The target is shikimate kinase.

Target sequence: MRAIYITGYMGAGKTTIGKALSKELGIDVIDTDQKIEEKQGRVIRDIFAKEGERSFRQYESEMLCSLPTKDVIITTGGGIVERIENREWMKENGTVVYLYCDPYVIADRLHEDITRPLFQKENVEAFVAKFEERRAFYEEAVIQIDTTNKSIQEVTEEILRRINS

Starting binder sequence: RRPMTEAEEREFLRLAKAALDALERNGNDFRHPETQRRLDAALSFGAKYESDYIDFFLSLLVRVIEQ

Backbone model:
């Protein structure tokens, strides 16, 4: 089975869904951000603070292309779709599954978990605007699942149906 | 909104790192008073600008929540 790439904006549930799929399919799940940290010997916040986002995006592309392309689920960072070489790699080497969640619903959920200053009006508008900038890139995925107000089980079953169809 | 200058980027990164360090130091408790002060400082500074640094910082916070 070719690799399954899970894409989507931050807070869309990629990690949770990737783990559920791993259990159902009996194959490993690999998270690109975790692998970057392991390879660099540093946490991502230290990479970001010392080298900035441009360096992180380069490490992200290098990591993506180094991972297995068979019998694996790969959960990705929300910004991996910004580079065309990443989008082309995923399309050539596996099945891309985009987890869509309404960005306002994501912001509401994160507000419950994070302090109120994080999601003041201007922060929510910026959060949604970044989503809209990326939307067309996410939508290149062959499988697109609307996760808004759906359970983990409902989303997982829908993905399994689409992969087996 | 306008992009950050290089000096503004450095200041934001300093504030963001302080917030992330406080979060880890305080057991990933977003409600801890020190963590709240640091988060507020970083987010209030960043809110003035159009910058990929702010989106990246938010993604790191979300990563903590999802773990």
């Amino acid at each position: 089975m070719r690799a399954i790439y899970i894409t989507g904006y931050m807070g869309a549930g990629k990690t949770t869904i990737g783990k559920a799929l791993s259990k159902e399919l009996g194959i490993d799940v690999i998270d690109t951000d975790q692998k970057i940290e392991e390879k660099q010997g540093r946490v991502i916040r230290d990479i970001f603070a010392k080298e900035g986002e441009r360096s992180f995006r380069q490490y992200e592309s290098e990591m993506l292309c180094s991972l297995p392309t068979k019998d694996v689920i790969i959960t990705t960072g929300g910004g991996i779709v910004e580079r065309i070489e990443n989008r082309e790699w995923m399309k050539e080497n596996g099945t891309v599954v985009y987890l869509y969640c309404d960005p306002y619903v994501i912001a509401d959920r994160l507000h419950e978990d994070i302090t109120r200053p994080l999601f003041q009006k201007e922060n929510v508008e910026a959060f949604v605007a970044k989503f809209e900038e990326r939307r067309a890139f996410y939508e290149e995925a062959v499988i697109q699942i609307d996760t808004t107000n759906k359970s983990i089980q409902e989303v997982t079953e829908e993905i399994l149906r689409r992969i087996n169809s | 909104r306008r992009p950050m200058t290089e000096a503004e980027e450095r200041e934001f990164l300093r504030l963001a790192k302080a917030a992330l360090d406080a979060l880890e130091r305080n057991g990933n408790d977003f409600r801890h008073p020190e963590t709240q002060r640091r988060l507020d400082a970083a987010l209030s500074f960043g809110a003035k600008y159009e910058s990929d640094y702010i989106d990246f910082f938010l993604s790191l916070l979300v990563r903590v929540i999802e773990q």

All structures and binding effects described here are computed, not measured.

## Candidate 1: Val62Lys/Ile65His

What happens when two nonpolar residues in the binder's third helix turn polar?

Prediction: Val62Lys/Ile65His greatly impairs binding relative to the starting design, our first reference. There, Val62 rests against the target's Met10 and Leu110, and Ile65 against its Asp113 and Ile114. The candidate has no reliable pose, so its contacts are unknown, and either replacement could be responsible.

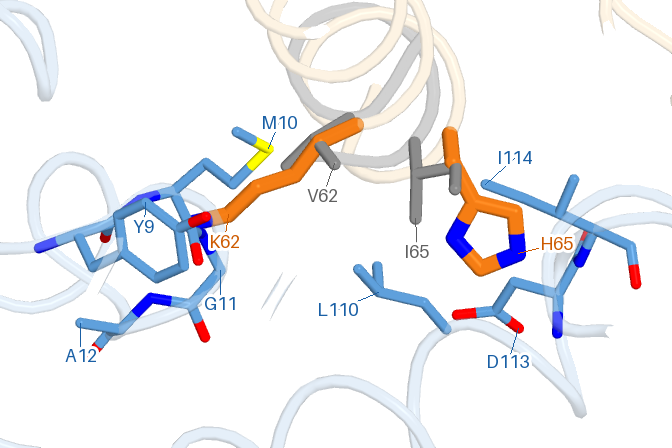
Val62Lys/Ile65His laid onto the reference pose near target Met10, Leu110 and Ile114, with old side chains gray, new ones orange and target residues blue. The close-ups each come from a single predicted structure, whose polar contacts are dashed; the description keeps to bonds found in a majority of the models.

## Candidate 2: Lys17Met/Leu61Asn

How does the binder fare with one charge fewer and an amide in place of a leucine?

Prediction: With Lys17Met/Leu61Asn, predicted binding is much weaker. Lys17, in helix 1, forms a salt bridge with target Asp46 that methionine cannot make. Leu61 only grazes target Ile114 and Leu118, though it may also support the binder's fold. No dependable pose emerges to separate these possibilities.

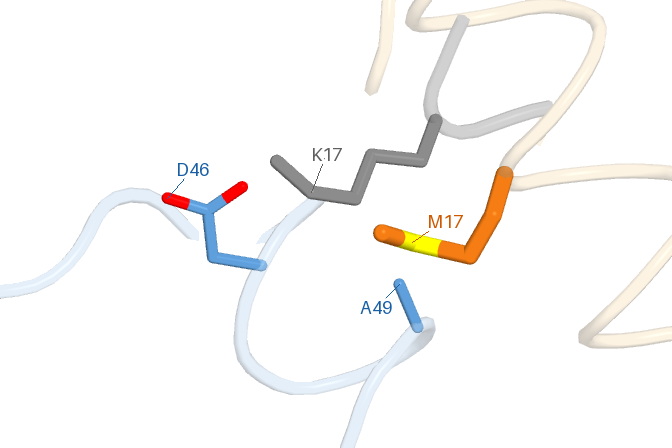
Lys17Met beside target Asp46 and Ala49.

## Candidate 3: Asp55Asn/Val62Gly

What if helix 3 gives up a charge and a side chain?

Prediction: The predicted effect of Asp55Asn/Val62Gly is negative. Asparagine cannot keep Asp55's salt bridge with target Lys130, while glycine offers Met10 and Leu110 no side chain and tends to destabilize helices. Either could explain the uncertain pose.

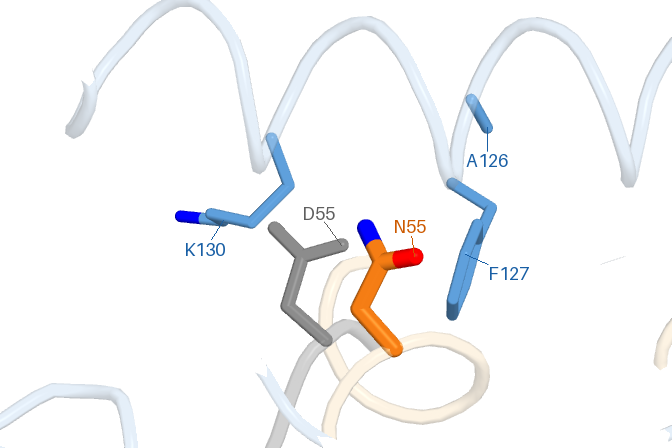
Asp55Asn near target Ala126, Phe127 and Lys130.

## Candidate 4: Ile65His

What does the histidine from candidate 1 do alone?

Prediction: Ile65His is neutral. Like isoleucine, histidine lies against target Asp113 and Ile114, a partly polar patch that seems to accept either. Elsewhere, binder Asp55 gains a salt bridge to target Arg134, while Lys17 loses its bridge to target Asp46 and Glu66 its hydrogen bond to the backbone of target Gly11. The reference keeps isoleucine.

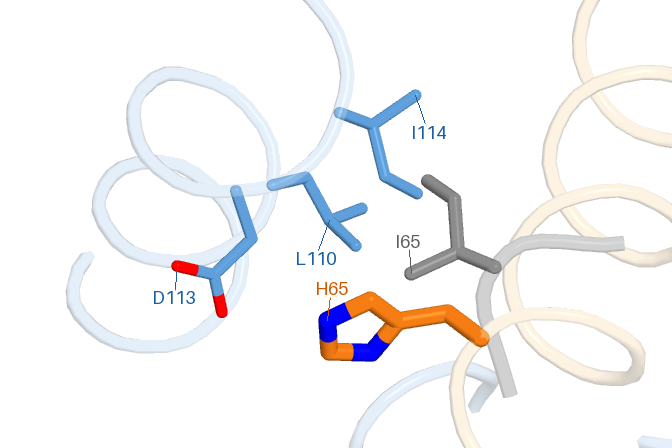
Ile65His next to target Leu110, Asp113 and Ile114.

## Candidate 5: Glu24Asp/Leu43Phe

How do a shorter acid in helix 1 and an aromatic ring in helix 2 work together?

Prediction: Glu24Asp/Leu43Phe leaves predicted binding essentially unchanged. Glu24's salt bridge to target Arg45 dwindles to a marginal contact with the shorter aspartate. Leu43 meets target Leu118, whereas phenylalanine only brushes Thr115. A new contact between binder Leu58 and target Phe127 may compensate. Neither replacement is kept.

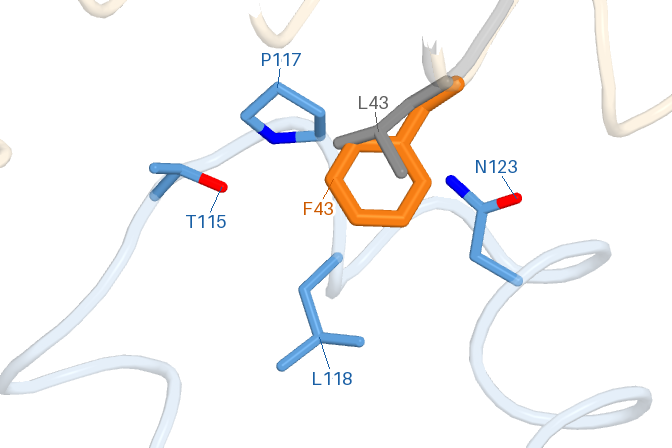
Leu43Phe among target Thr115, Pro117, Leu118 and Asn123.

## Candidate 6: Val62Lys

And what does the lysine from candidate 1 do alone?

Prediction: Val62Lys is strongly deleterious, and the binder cannot be placed reliably. A long, charged side chain probably fits poorly where valine meets the target's greasy Met10 and Leu110. Since Ile65His is neutral, lysine is the likely cause of candidate 1's decline.

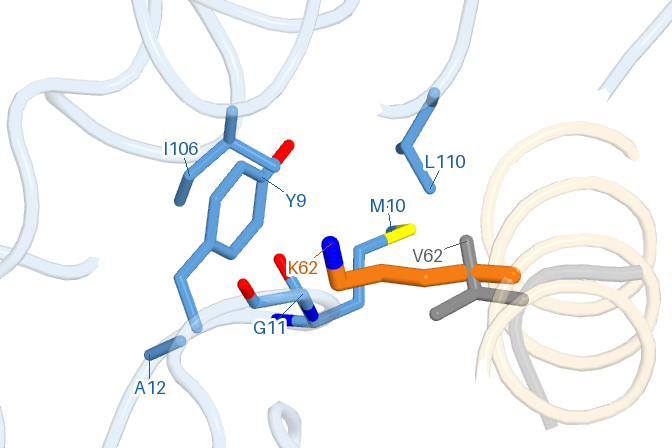
Val62Lys laid onto the reference pose near target Met10, Ile106 and Leu110.

## Candidate 7: Leu20Ile/Glu66Gln

Do two chemically conservative replacements make a difference?

Prediction: Predicted binding is reduced by Leu20Ile/Glu66Gln. In the reference, Leu20 leans on target Arg45, and Glu66 hydrogen-bonds to the backbone of target Gly11. Isoleucine branches closer to the helix, and a backbone NH may prefer a charged partner to glutamine, but the pose is too uncertain to confirm either idea.

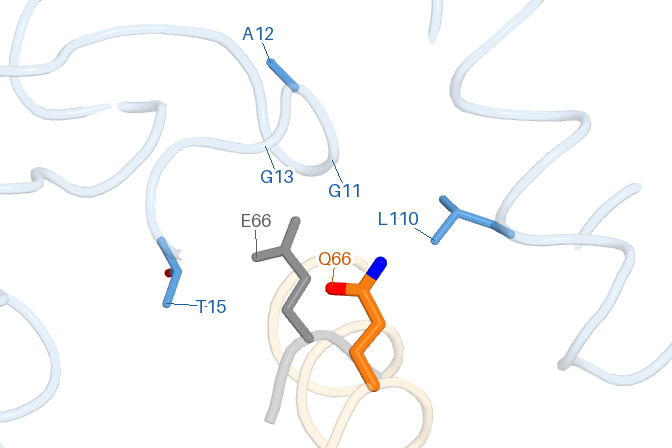
Glu66Gln near target Gly11, Ala12, Gly13 and Thr15.

## Candidate 8: Val62Leu

What if binder position 62 stays hydrophobic but grows by one carbon?

Prediction: Val62Leu is predicted to impair binding, though less than lysine does. Again, no clear pose forms. Leucine suits the chemistry of target Met10 and Leu110, so the site probably selects for size and shape as well.

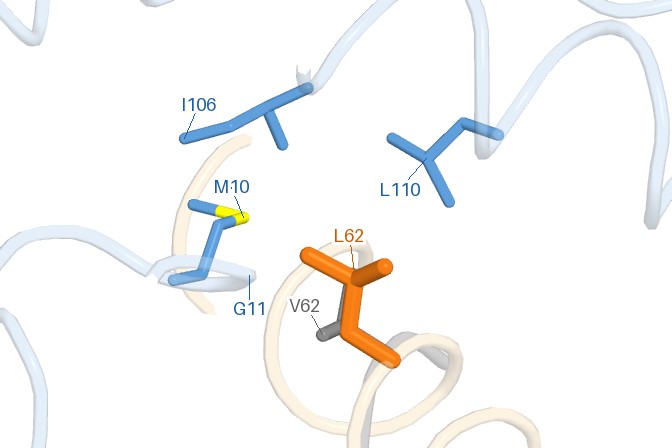
Val62Leu beside target Met10, Ile106 and Leu110.

## Candidate 9: Asp40Glu

Does the length of this acid in helix 2 matter?

Prediction: Asp40Glu has no appreciable predicted effect. Both side chains touch target Pro117, which has no charge to pair with. Additional contacts, from binder Glu24 to target Arg45 and binder Leu60 to target Phe48, bring no net benefit, and aspartate stays.

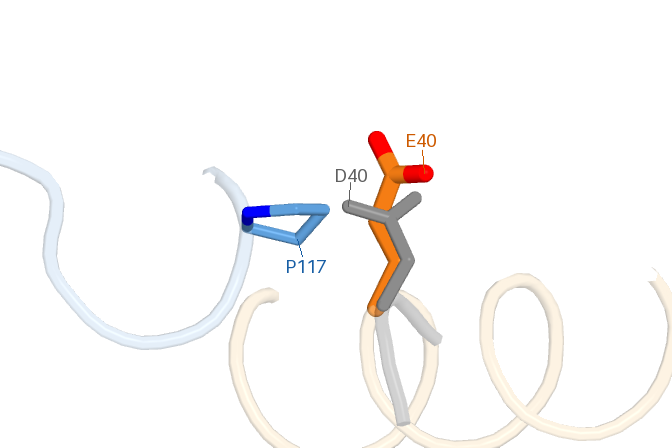
Asp40Glu against target Pro117.

## Candidate 10: Leu20Phe/Phe30Ile

What comes of adding a ring in helix 1 and removing one from the following loop?

Prediction: For Leu20Phe/Phe30Ile, predicted binding is weaker. Leu20 normally lies along target Arg45, and Phe30 covers target Ile114. The new ring may be too bulky, or the isoleucine too short; the unresolved pose leaves both explanations open.

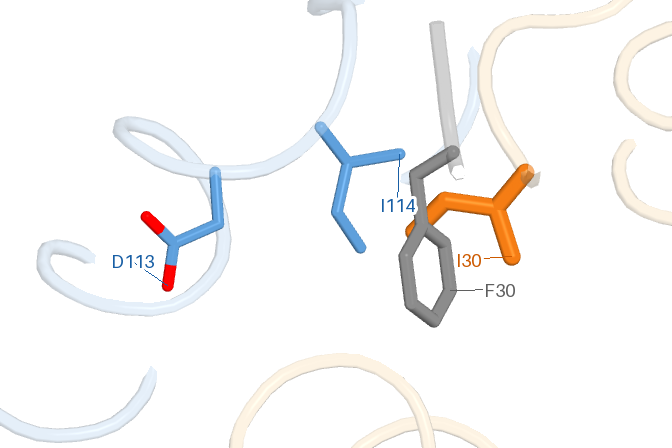
Phe30Ile near target Asp113 and Ile114.

## Candidate 11: Phe12Tyr/Phe56Tyr

What does a hydroxyl on each of two binder rings do?

Prediction: Phe12Tyr/Phe56Tyr is deleterious. Binder Phe12 has no consistent target contact, but binder Phe56 nestles among the target's Ile44, Phe48, Glu53 and Phe56. Burying a hydroxyl there could be costly, although the pose is unreliable and position 12 might disturb the fold.

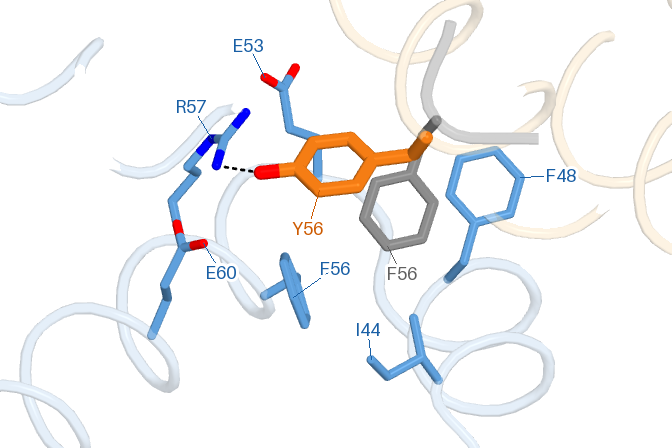
Binder Phe56Tyr among target Ile44, Phe48, Glu53 and Phe56.

## Candidate 12: Leu13Tyr/Gly46Ala

How does the binder respond to larger side chains in helices 1 and 2?

Prediction: Leu13Tyr/Gly46Ala greatly improves predicted binding and becomes the reference. Tyrosine meets the same target residues as leucine, Phe48 and Ala49, perhaps covering them more broadly. Binder position 46 has no regular target contact before or after, but alanine generally steadies a helix better than glycine. Neither replacement can claim the credit alone.

Other contacts do little to explain the gain. Binder Asp52 trades one like-charged target neighbor, Glu53, for another, Glu133; binder Asp21 approaches target Asp46; and binder Tyr53 leaves target Phe48.

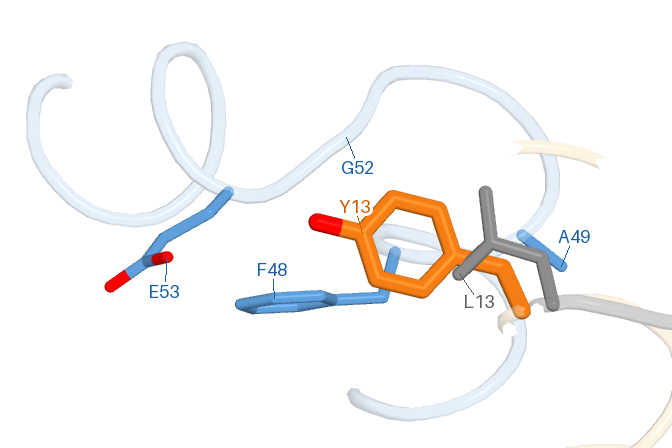
Leu13Tyr near target Phe48, Ala49, Gly52 and Glu53.

## Candidate 13: Leu43Thr

What happens with a small, polar residue at binder position 43?

Prediction: Leu43Thr is beneficial and joins the reference. Threonine makes only a faint contact with target Leu118, where leucine sat firmly, and the binder shifts. Its Ile54 now reaches target Ala126 and Phe127, its Tyr13 reaches target Glu53, and its Lys17 moves away from the like-charged Arg45. Binder Phe56 and Leu58 lose touch with target Ile44 and Leu118, respectively. The smaller side chain plausibly lets the binder settle into a better overall fit.

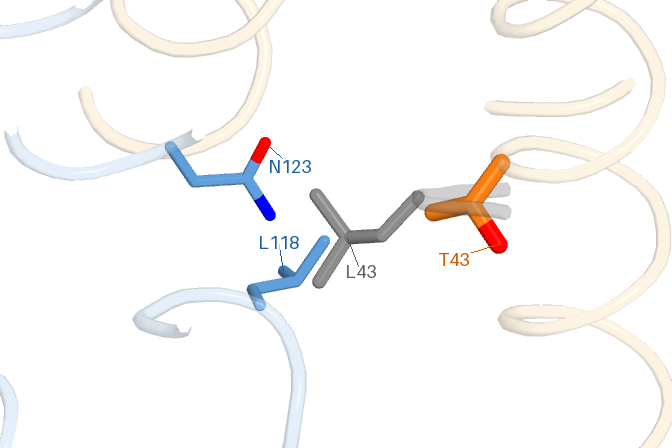
Leu43Thr near target Leu118 and Asn123.

## Candidate 14: Asp52Asn/Tyr53Asn

How do two asparagines behave in the loop before helix 3?

Prediction: With Asp52Asn/Tyr53Asn, predicted binding is much stronger, making this the reference. Binder Asp52 forms a salt bridge with target Lys130 but sits near the like-charged Glu133. Asn52 gives up both and hydrogen-bonds to target Asn123. Binder position 53 remains peripheral, skimming target Asn123 before and Glu53 after.

The pose shifts again, bringing binder Arg1 against target Glu122 and into a salt bridge with Glu125. Binder Tyr13 loses contact with target Ala49 and Glu53, and Lys17 loses some contact with target Asp46 while nearing Arg45 again. Reduced repulsion and the new polar contacts may explain the gain, which belongs to the pair.

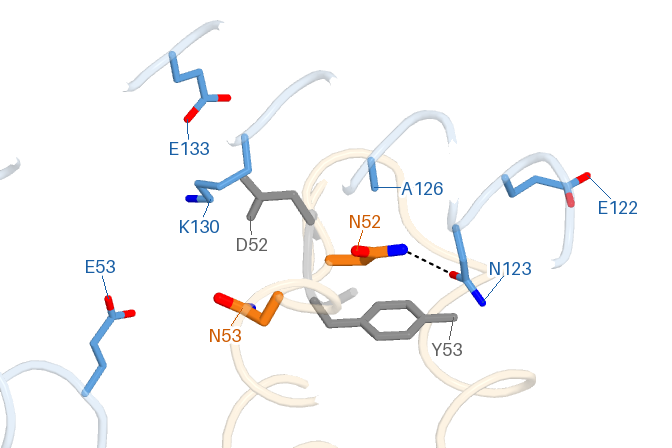
Asp52Asn/Tyr53Asn near target Glu53, Asn123, Lys130 and Glu133.

## Candidate 15: Gln36Trp/Ser59Val

What if two polar interface residues become hydrophobic?

Prediction: The predicted effect of Gln36Trp/Ser59Val is strongly negative, with no trustworthy pose. Gln36, in helix 2, hydrogen-bonds to target Thr115, an arrangement the bulky tryptophan is unlikely to preserve. Ser59, in helix 3, sits against target Met10, where a branched valine may lack room.

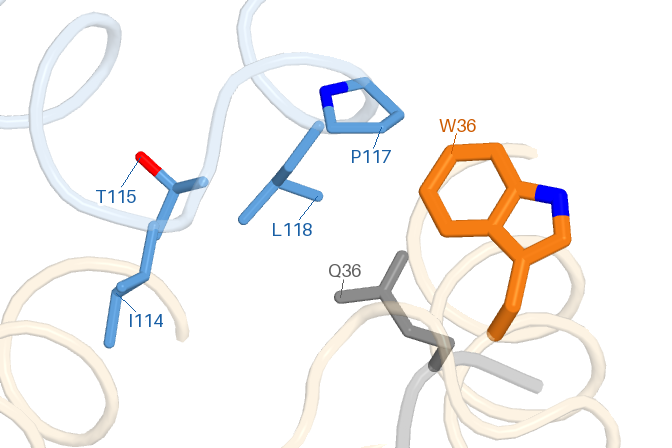
Gln36Trp near target Ile114, Thr115, Pro117 and Leu118.

## Candidate 16: Ser44Asp

How does an acid compare with serine at this spot in helix 2?

Prediction: Ser44Asp leaves predicted binding about the same and is not kept. Serine's hydrogen bond to target Gln120 gives way to a glancing contact, while binder Leu58 picks up target Leu110. The bond appears dispensable, or the new packing offsets its loss.

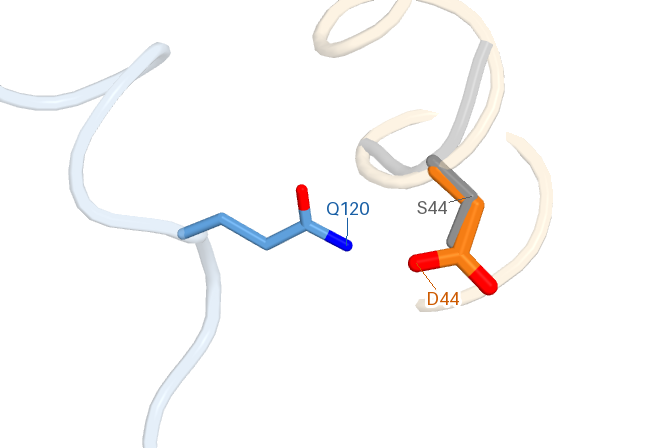
Binder Ser44Asp beside target Gln120.

## Candidate 17: Ser59Trp/Leu61Ser

What follows from enlarging one helix 3 residue and shrinking another?

Prediction: Ser59Trp/Leu61Ser sharply reduces predicted binding. Tryptophan may crowd target Met10, which serine already touches, and the polar Ser61 would poorly replace leucine against target Ile114. Both readings fit the earlier candidates at these positions, but the pose is unsettled and neither replacement is tested alone.

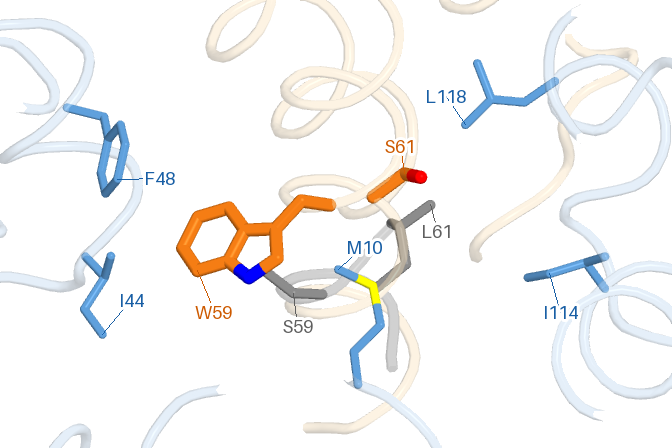
Ser59Trp/Leu61Ser near target Met10, Ile114 and Leu118.

## Candidate 18: Phe57Ile/Leu58Val

How does helix 3 respond to two smaller, beta-branched residues?

Prediction: Phe57Ile/Leu58Val is predicted to impair binding severely, leaving the pose undefined. Leu58 contacts target Phe119 and Phe127, which valine may fail to reach. Phe57 makes no lasting target contact but could support the binder's core, and beta-branching tends to disfavor helices.

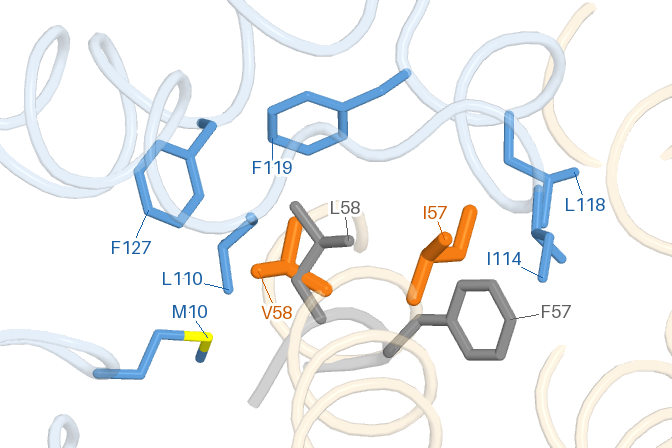
Phe57Ile/Leu58Val near target Leu118, Phe119 and Phe127.

## Candidate 19: Leu20Gln/Val62Ser

What if polar residues of similar size take these two positions?

Prediction: For Leu20Gln/Val62Ser, predicted binding is far weaker, with no convincing pose. The pair removes nonpolar surface from Leu20's contact with target Arg45 and from Val62's with target Met10 and Leu110. The result fits the sensitivity of position 62, though glutamine may contribute too.

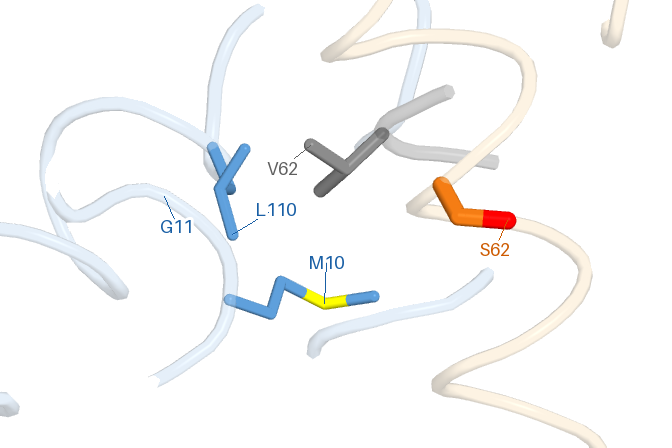
Val62Ser beside target Met10, Gly11 and Leu110.

## What the target wants

The best design is candidate 14, carrying Leu13Tyr/Leu43Thr/Gly46Ala/Asp52Asn/Tyr53Asn. Its modelled interface is confident, and its predicted binding is far stronger than the starting design's.

Final sequence: RRPMTEAEEREFYRLAKAALDALERNGNDFRHPETQRRLDAATSFAAKYESNNIDFFLSLLVRVIEQ

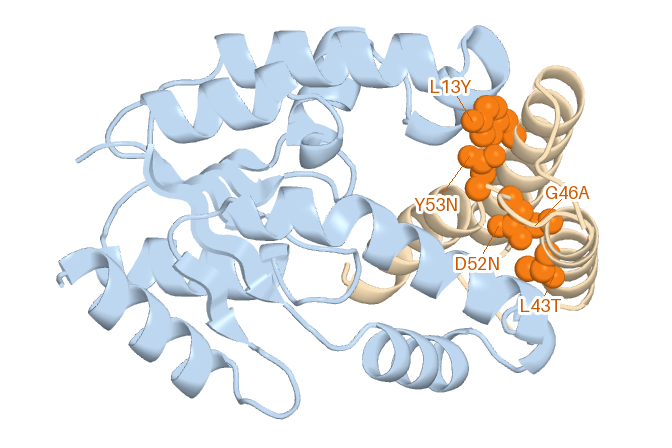
The final complex, with the target pale blue, the binder pale orange and side chains that differ from the start as orange spheres.

The predictions favor a closely fitted, largely hydrophobic helix 3. The clearest preference is a compact valine at binder position 62, against target Met10 and Leu110. Evidence from paired replacements also supports keeping binder Phe56 against target Phe48, Leu58 against Phe119 and Phe127, Leu61 and Phe30 against Ile114, and a small Ser59 beside Met10.

On helix 1, the favored design surrounds target Arg45 with Leu20 and the acids Asp21 and Glu24, pairs Lys17 with target Asp46, and sets Tyr13 against target Phe48, a replacement made together with Ala46 in helix 2. Near target Asn123, the predictions favor a small threonine at binder position 43 and neutral asparagines at 52 and 53. Binder Asp55, Arg63 and Arg1 add salt bridges to target Arg134, Glu37 and Glu125, respectively.

Binder positions 40, 44 and 65 tolerate the alternatives tried. The predictions argue against charge or extra bulk at 62 and, less directly, against enlarging 59, reshaping 20 or making the nonpolar face of helix 3 more polar at 56 and 61.